The target is an ATPase from Flavobacterium.

Target sequence: MIKDLHSFVKISVPVCEVFPHFFTFNLLKVFEDLWYVPKFLSPTFKNNFSKPGTGDYIVYFDDDSTARYQLLTLKPDISFSTQINDFSSIRFIGLEFVECHFSFSEQGEVKTNIQLKCVFKLRSRFWGLLFKTLAIKKTHRNLDTFLIQTAKEYEQFSLIKNKNVL

Starting binder: ESEREREIYQADYDFLLFMARMQGDDDMIDRIERIARAGKSSDELWRELREAYRILRERYRERERRQ

This is the structural model for those sequences.
């Protein structure tokens, strides 16, 4: 069963300055505060997203569990997509994969529209209903908050740097 | 402040290295690694990383056009 979440932000930074920053966007940080059962501790991601040369490596959680991270597509300044799958933790027993699609569009060479689509593949209709009932709203809110906060922080950093170049 | 700035540059550095290695561009790998080691000012880092991405971006697009 598939559930899609969409998030969007617009910032006043050219796409070529934004895209590299968001490529290393640690989407797993969105999940640190999102346990579908409040009794589980949020994993801390210690990862090698910066590992060069491949789009396939292991993500480690602070509970000694793992997952597989895959880069699916990369089009510089346009889009990229990734998938996280093969979760070893029982916390993710109902989750087959999370797939993230980033799309960037430039408006007038000075603004970037960032669109994020997160696709959750649940293993059954039962797990899909549980996710929809218990987790989807907070997951969506955390996705929005993290995307917007990350983008606005980078926007302020970029503004400062472009002033200093003058 | 400086810790946040360092995280931002680390993300750019990691991405540029990823692109250079994906393309097998040893010259750009060496250039990016020199930028990271040089102890440059924040403004110099900003400019040099943006220029490196401009070069890698164009080389990536040329490679796609040949395919």
């Amino acid at each position: 069963m598939i559930k899609d979440l969409h998030s969007f932000v617009k910032i006043s930074v050219p796409v070529c300055e934004v895209f590299p920053h968001f490529f290393t966007f640690n989407l797993l940080k969105v999940f640190e505060d999102l346990w579908y059962v409040p009794k589980f501790l949020s994993p801390t991601f210690k990862n090698n997203f910066s590992k060069p040369g491949t789009g396939d490596y292991i993500v480690y959680f602070d509970d000694d569990s793992t997952a597989r991270y895959q880069l699916l597509t990369l089009k510089p300044d346009i889009s990229f997509s990734t998938q996280i799958n093969d979760f070893s933790s029982i916390r993710f027993i109902g989750l087959e994969f999370v797939e993230c699609h980033f799309s960037f569009s430039e408006q007038g060479e000075v603004k970037t529209n960032i669109q994020l689509k997160c696709v959750f593949k649940l293993r059954s209709r039962f797990w899909g209903l549980l996710f929809k009932t218990l987790a989807i709203k907070k997951t969506h809110r955390n996705l929005d908050t993290f995307l917007i906060q990350t983008a606005k922080e980078y926007e302020q950093f970029s503004l400062i740097k472009n002033k200093n170049v003058l | 402040e400086s810790e946040r700035e360092r995280e931002i540059y680390q993300a750019d550095y990691d991405f540029l290295l990823f692109m250079a290695r994906m393309q097998g561009d040893d010259d750009m790998i060496d250039r990016i690694e020199r930028i990271a080691r040089a102890g440059k000012s924040s403004d110099e880092l900003w400019r040099e990383l943006r220029e490196a991405y401009r070069i890698l971006r164009e080389r990536y697009r040329e490679r796609e056009r040949r395919q």

All structures and effects below were computed from predicted interfaces, not measured.

## Trial 1

The binder received p.Phe15Pro and p.Arg21Trp in helix 1, and p.Arg47Ile and p.Arg61Glu in helix 3. Phe15 had rested on target Phe19, Pro20 and Phe23, Arg61 had paired with target Asp77, and the others had contributed little. The predicted effect was strongly negative. No reliable pose emerged; proline probably disrupted the helix, and glutamate may have repelled Asp77.

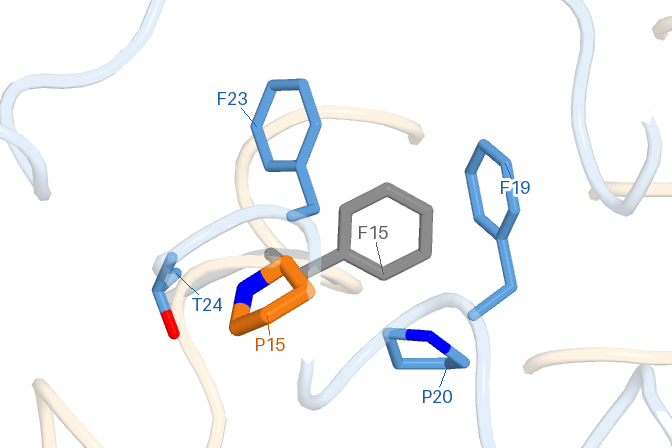
The p.Phe15Pro variant laid onto the earlier pose near target Phe19, Pro20 and Phe23, with old side chains gray, new ones orange and target residues blue. Dashes in these pictures mark polar contacts in a single prediction; some don't hold up in repeat predictions, and the text doesn't count them.

## Trial 2

Next came p.Ala11Gly, p.Tyr60Trp and p.Arg61Tyr. Ala11 had grazed the target, Tyr60 had touched its Leu74 backbone and Pro76, and Arg61 had paired with its Asp77. The modelled interaction got stronger, making this the running best. Trp60 covered Leu74 and Pro76, while Tyr61 lay against Pro76 and hydrogen-bonded to its backbone. Aromatic rings plausibly suited this nonpolar patch.

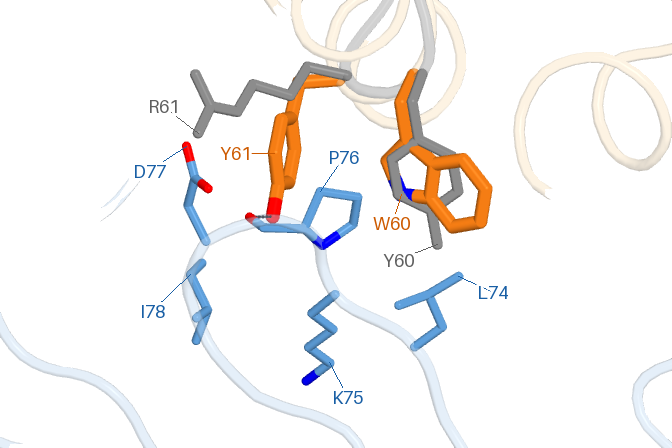
Changes p.Arg61Tyr and p.Tyr60Trp beside target Leu74, Pro76 and Asp77.

## Trial 3

This variant combined p.Glu5Asp, p.Gln10Leu and p.Asp43Ile. Glu5 and Asp43 had formed salt bridges with target Lys161, and Gln10 had brushed target Lys46. The predicted effect was negative, and the changes were dropped. Asp5 kept its bridge, but Ile43 touched target Asn164 instead, suggesting that the lost charge pair mattered.

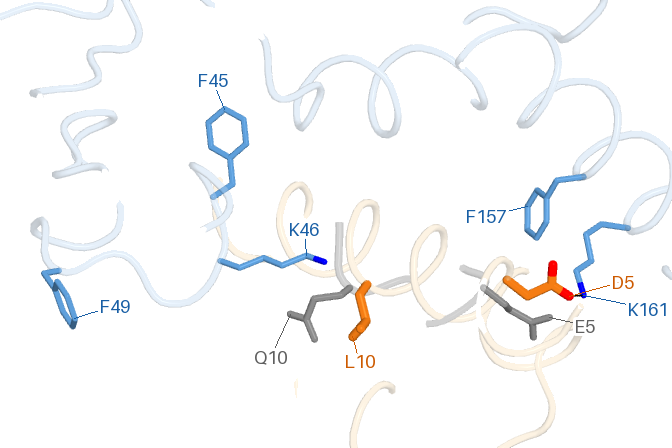
Changes p.Glu5Asp and p.Gln10Leu with target Lys46, Phe157 and Lys161.

## Trial 4

Helix 1 received p.Arg4Leu, p.Gly11Glu, p.Asp12Phe and p.Met22Gln, all replacing residues that only skimmed the target. The modelled interaction strengthened, and all four entered the running best. Leu4 settled against target Glu153, Gln156 and Phe157, Glu11 hydrogen-bonded to target His21, and Phe12 met target Pro20; Gln22 remained peripheral. Filling underused positions probably helped.

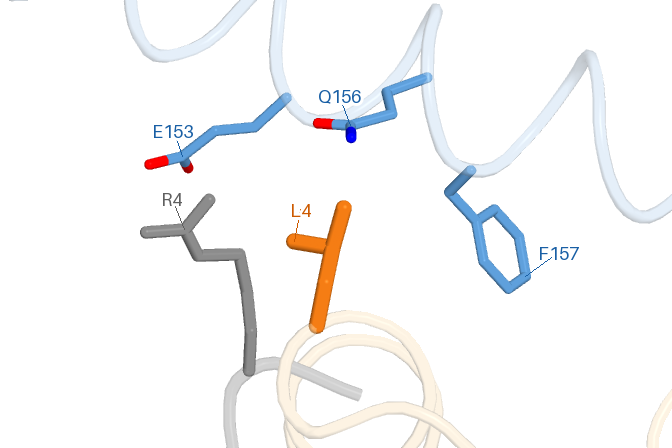
Change p.Arg4Leu near target Glu153, Gln156 and Phe157.

## Trial 5

The changes were p.Glu11Gly, p.Trp46Phe and p.Arg50Lys. On the target, Glu11 had engaged His21 and Thr24, Trp46 had contacted Phe157 and Lys161, and Arg50 had leaned on Glu17. The predicted effect was about neutral, so the running best stood. Phe46 reached Glu17 and Lys50 formed a salt bridge with it, perhaps offsetting the lost hydrogen bond to His21.

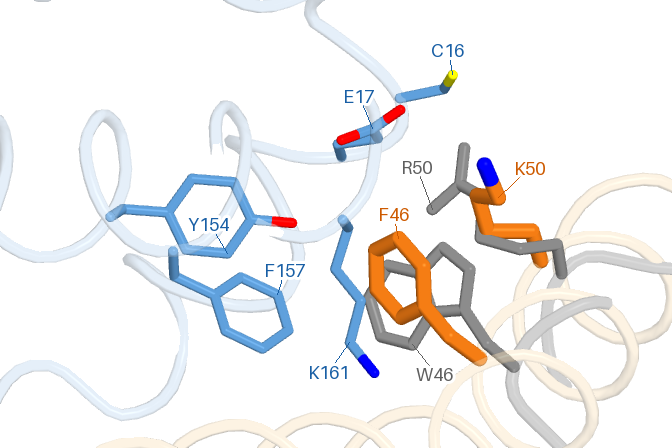
Changes p.Trp46Phe and p.Arg50Lys near target Glu17, Phe157 and Lys161.

## Trial 6

This trial introduced p.Phe15His, p.Phe18Met, p.Asp43Asn and p.Arg50Tyr. The phenylalanines had flanked target Phe23, with Phe18 also reaching target Leu71 and Leu74; Asp43 and Arg50 had met target Lys161 and Glu17, respectively. The modelled interaction got much weaker. Placement became uncertain, possibly because polar histidine and flexible methionine replaced the hydrophobic rings poorly.

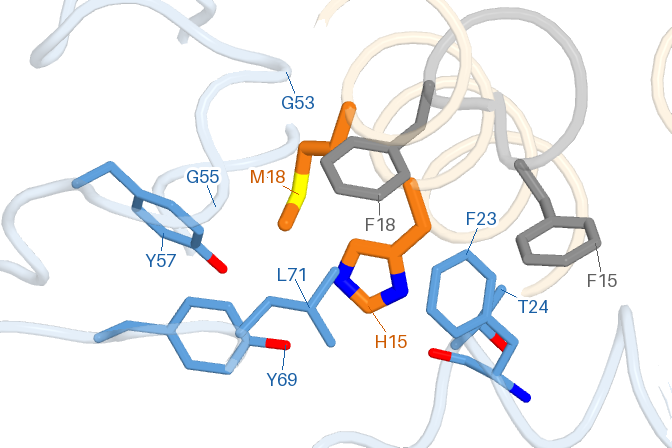
Changes p.Phe18Met and p.Phe15His near target Phe23, Thr24 and Leu71.

## Trial 7

Here p.Trp46Phe and p.Arg50Lys returned, alongside p.Tyr9Leu and p.Arg57Lys. Tyr9 and Trp46 had touched target Phe157 and Lys161, Arg50 target Glu17, and Arg57 target Pro76 and Asp77. The predicted effect was positive, giving a new running best. Leu9 and Phe46 stayed on Phe157, Lys50 paired with Glu17, and Lys57 with Asp77. Binder Glu5 regained its bridge to Lys161, lost in trial 4. Smaller side chains may have allowed a closer fit, with Glu11 retained this time.

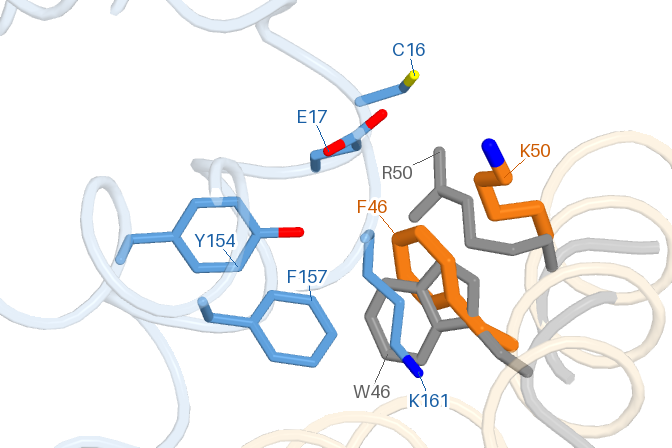
Changes p.Trp46Phe and p.Arg50Lys with target Glu17, Tyr154 and Phe157.

## Trial 8

The binder took p.Met19Tyr, p.Phe46Glu, p.Tyr53Ile and p.Trp60Phe. Met19 and Trp60 had touched target Pro76, Phe46 target Glu17, Phe157 and Lys161, and Tyr53 target Cys16, Pro20 and Asp77. A strongly negative effect was predicted. No dependable pose remained; glutamate may have repelled Glu17, and isoleucine could not supply tyrosine's hydrogen bond to Asp77.

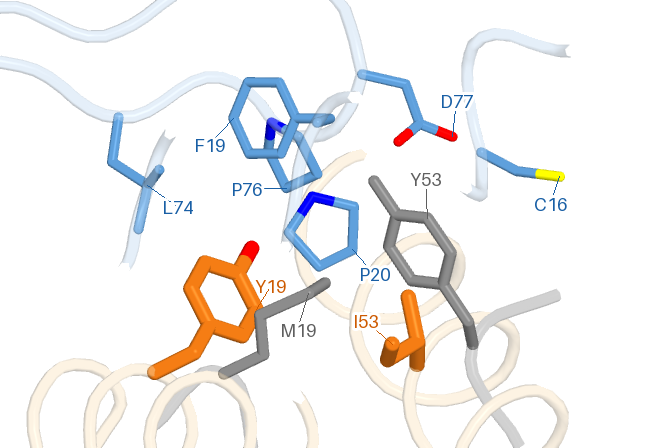
Changes p.Tyr53Ile and p.Met19Tyr near target Pro20, Pro76 and Asp77.

## Trial 9

This set comprised p.Leu9Ile, p.Phe15Ile, p.Ser42Trp and p.Phe46Asp. Leu9 and Phe46 had shared target Phe157, Phe15 had covered target Phe19, Pro20 and Phe23, and Ser42 had hydrogen-bonded to target Lys161. The modelled interaction weakened sharply. The binder shifted: Ile15 kept the same neighbours and Trp42 reached Phe157, but Ile9 and Asp46 disengaged. An acid probably fitted poorly between Phe157 and target Glu17.

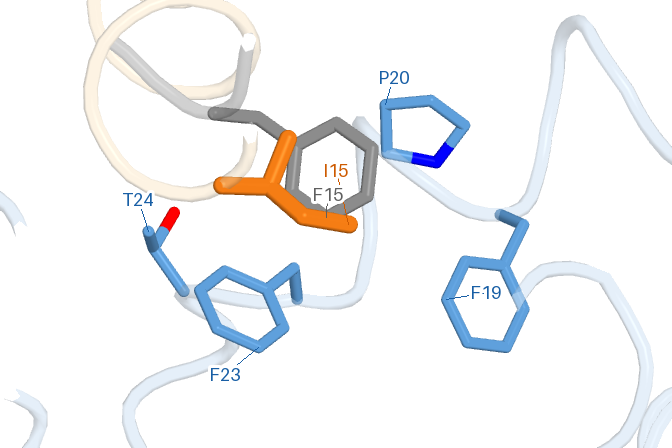
Change p.Phe15Ile beside target Phe19, Pro20 and Phe23.

## Trial 10

The next changes were p.Ile8Val, p.Asp43Gly, p.Trp60Tyr and p.Tyr61Arg. On the target, Ile8 had spanned His21, Tyr154 and Phe157, Asp43 had paired with Lys161, and both aromatics had bordered Pro76. The predicted effect was negative. Tyr60 stayed engaged, but the shorter Val8 missed His21, and Gly43 and Arg61 lacked steady contacts, losses that probably added up.

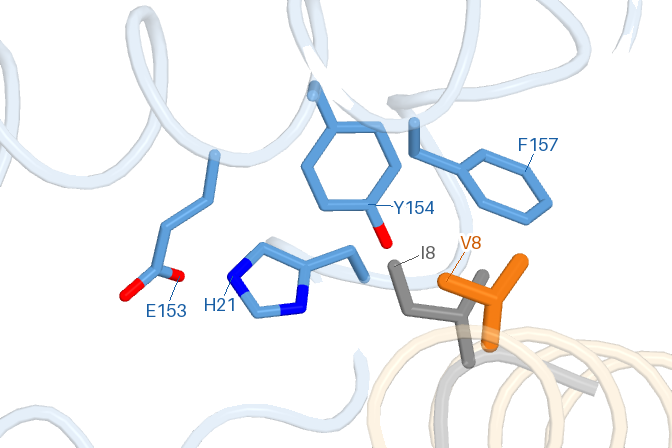
Change p.Ile8Val near target His21, Tyr154 and Phe157.

## Trial 11

This variant carried p.Phe15Glu, p.Phe18Leu, p.Asp43Asn and p.Lys57Ile. Both rings had adjoined target Phe23, while Asp43 and Lys57 had paired with target Lys161 and Asp77, respectively. The modelled interaction became far weaker. The binder could not be placed reliably, plausibly because a charge faced a hydrophobic patch while other charge pairs were removed.

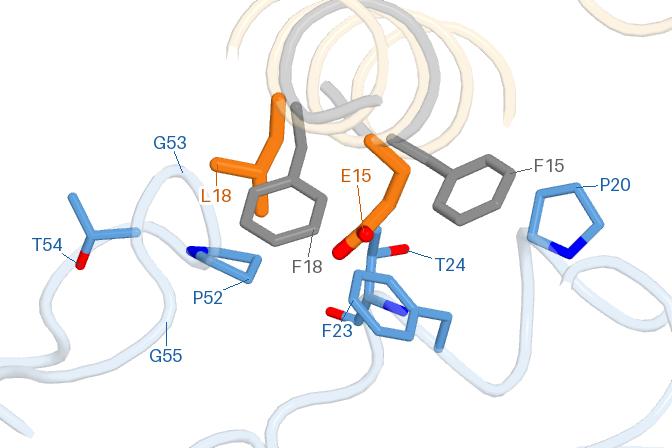
The variant with p.Phe18Leu and p.Phe15Glu laid onto the earlier pose near target Pro20, Phe23 and Thr54.

## Trial 12

Together, p.Leu9Ile, p.Phe12Val and p.Tyr53Met altered both contacting helices. Leu9 had touched target Phe157, Phe12 target Pro20, and Tyr53 target Cys16, Pro20 and Asp77. The prediction showed a negative effect. Val12 still met Pro20, but Ile9 again disengaged and Met53 made only glancing contact, probably for want of tyrosine's ring and hydroxyl.

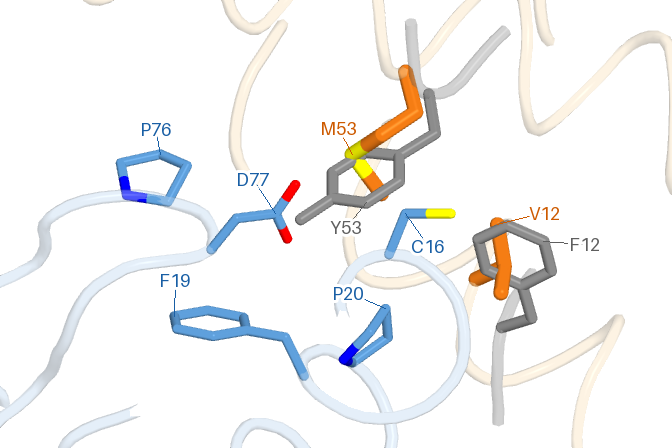
Changes p.Tyr53Met and p.Phe12Val near target Cys16, Pro20 and Asp77.

## Trial 13

The binder received p.Leu4Ala, p.Phe46Leu, p.Lys57Gln and p.Glu64Ala. Leu4 and Phe46 had contacted target Phe157, Lys57 had paired with target Asp77, and Glu64 had grazed target Leu74. The modelled interaction got much weaker. No trustworthy pose was found; reduced packing and a missing salt bridge may have loosened both ends of the interface.

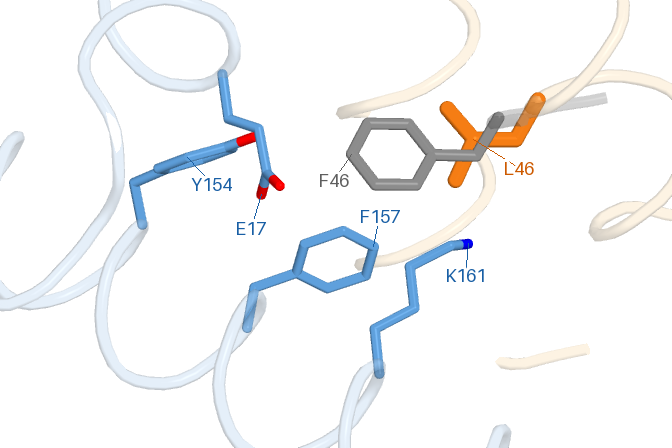
Change p.Phe46Leu near target Glu17, Phe157 and Lys161.

## Trial 14

Here p.Glu11Ala accompanied the reversions p.Leu4Arg, p.Phe46Trp and p.Tyr61Arg. Leu4 and Phe46 had touched target Phe157, Glu11 had hydrogen-bonded to target His21, and Tyr61 to the target's Pro76 backbone. The predicted effect was strongly negative. Trp46 preserved the contacts and Arg4 paired with target Glu153, but Ala11 and Arg61 contributed little. The lost hydrogen bonds may explain part of the decline.

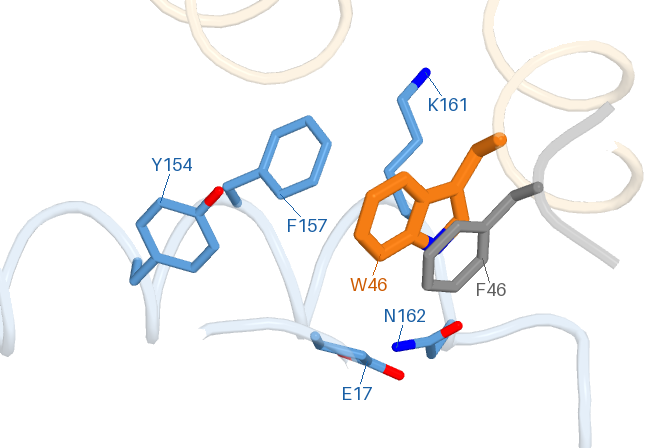
Change p.Phe46Trp near target Glu17, Phe157 and Lys161.

## Trial 15

This trial combined p.Gln22Lys, p.Asp43Glu and p.Glu64Asp. Gln22 and Glu64 had brushed target Gly53 and Leu74, respectively, while Asp43 had bridged to target Lys161. The modelled interaction weakened. Despite keeping the charge, Glu43 scarcely touched Lys161, and binder Ser42 lost its hydrogen bond there, suggesting that side-chain length mattered.

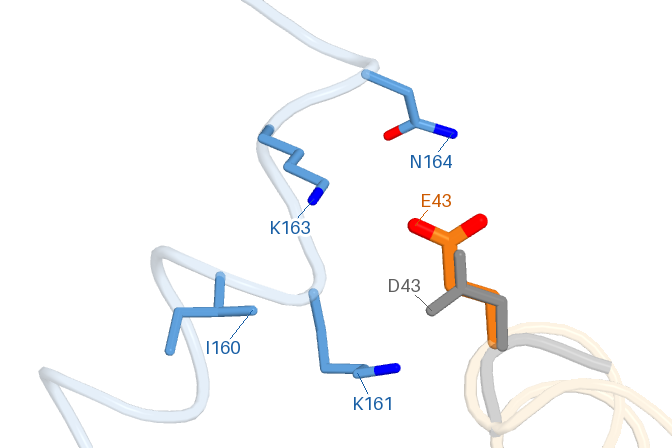
Change p.Asp43Glu near target Lys161 and Asn164.

## Trial 16

The changes were p.Leu4Met, p.Tyr53Arg and p.Lys57Pro. Leu4 had rested on target Gln156 and Phe157, Tyr53 had hydrogen-bonded to target Asp77, and Lys57 had paired with that same aspartate. The predicted effect was large and negative. Met4 moved to target Glu153 and Arg53 formed a salt bridge with Asp77, but Pro57 nearly lost contact and probably distorted helix 3.

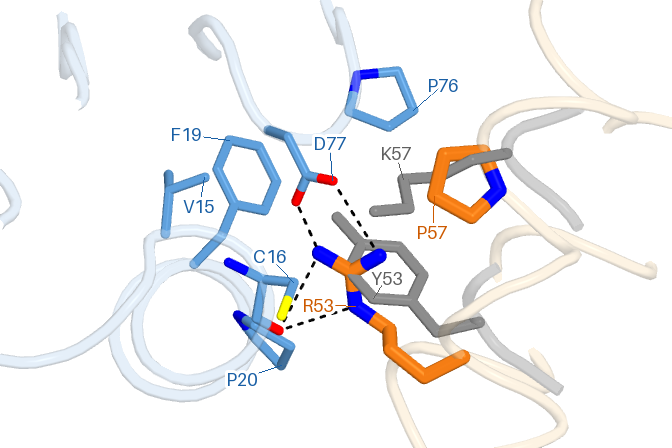
Changes p.Tyr53Arg and p.Lys57Pro near target Cys16, Pro76 and Asp77.

## What the predictions favor

The best design came from trial 7 and built on trials 2 and 4. Its modelled interaction was far stronger than the starting binder's, with a confidently predicted interface.

Final binder: ESELEREILQEFYDFLLFMARQQGDDDMIDRIERIARAGKSSDELFRELKEAYRILKERWYERERRQ

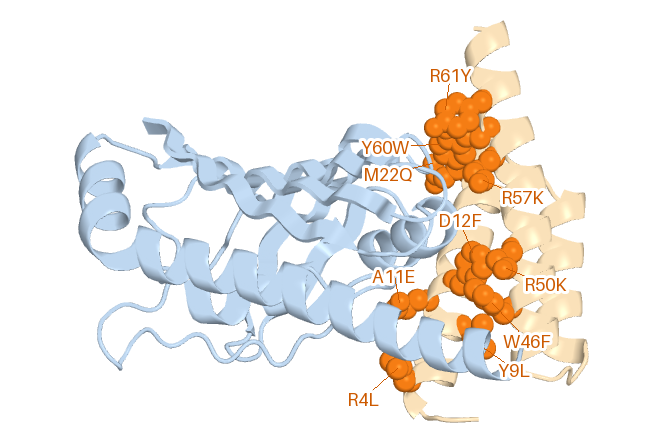
The final complex, with the target pale blue, the binder pale orange and side chains differing from the start as orange spheres.

Because changes came in groups, individual preferences remained inferences. The predictions favored hydrophobic binder residues Leu4, Ile8, Leu9 and Phe46 around target Phe157, and the rings of Phe12, Phe15 and Phe18 across the target's Pro20 and Phe23 patch. Aromatic Tyr53, Trp60 and Tyr61 suited the target's Leu74 to Asp77 region.

Favored polar pairings placed binder Glu5, Ser42 and Asp43 at target Lys161, Glu11 at target His21, Lys50 at target Glu17, and Lys57 at target Asp77. The predictions argued against proline within the helices, acids at binder positions 15 and 46, replacing Phe15, Phe18 or Tyr53, and altering the charge or length of Asp43.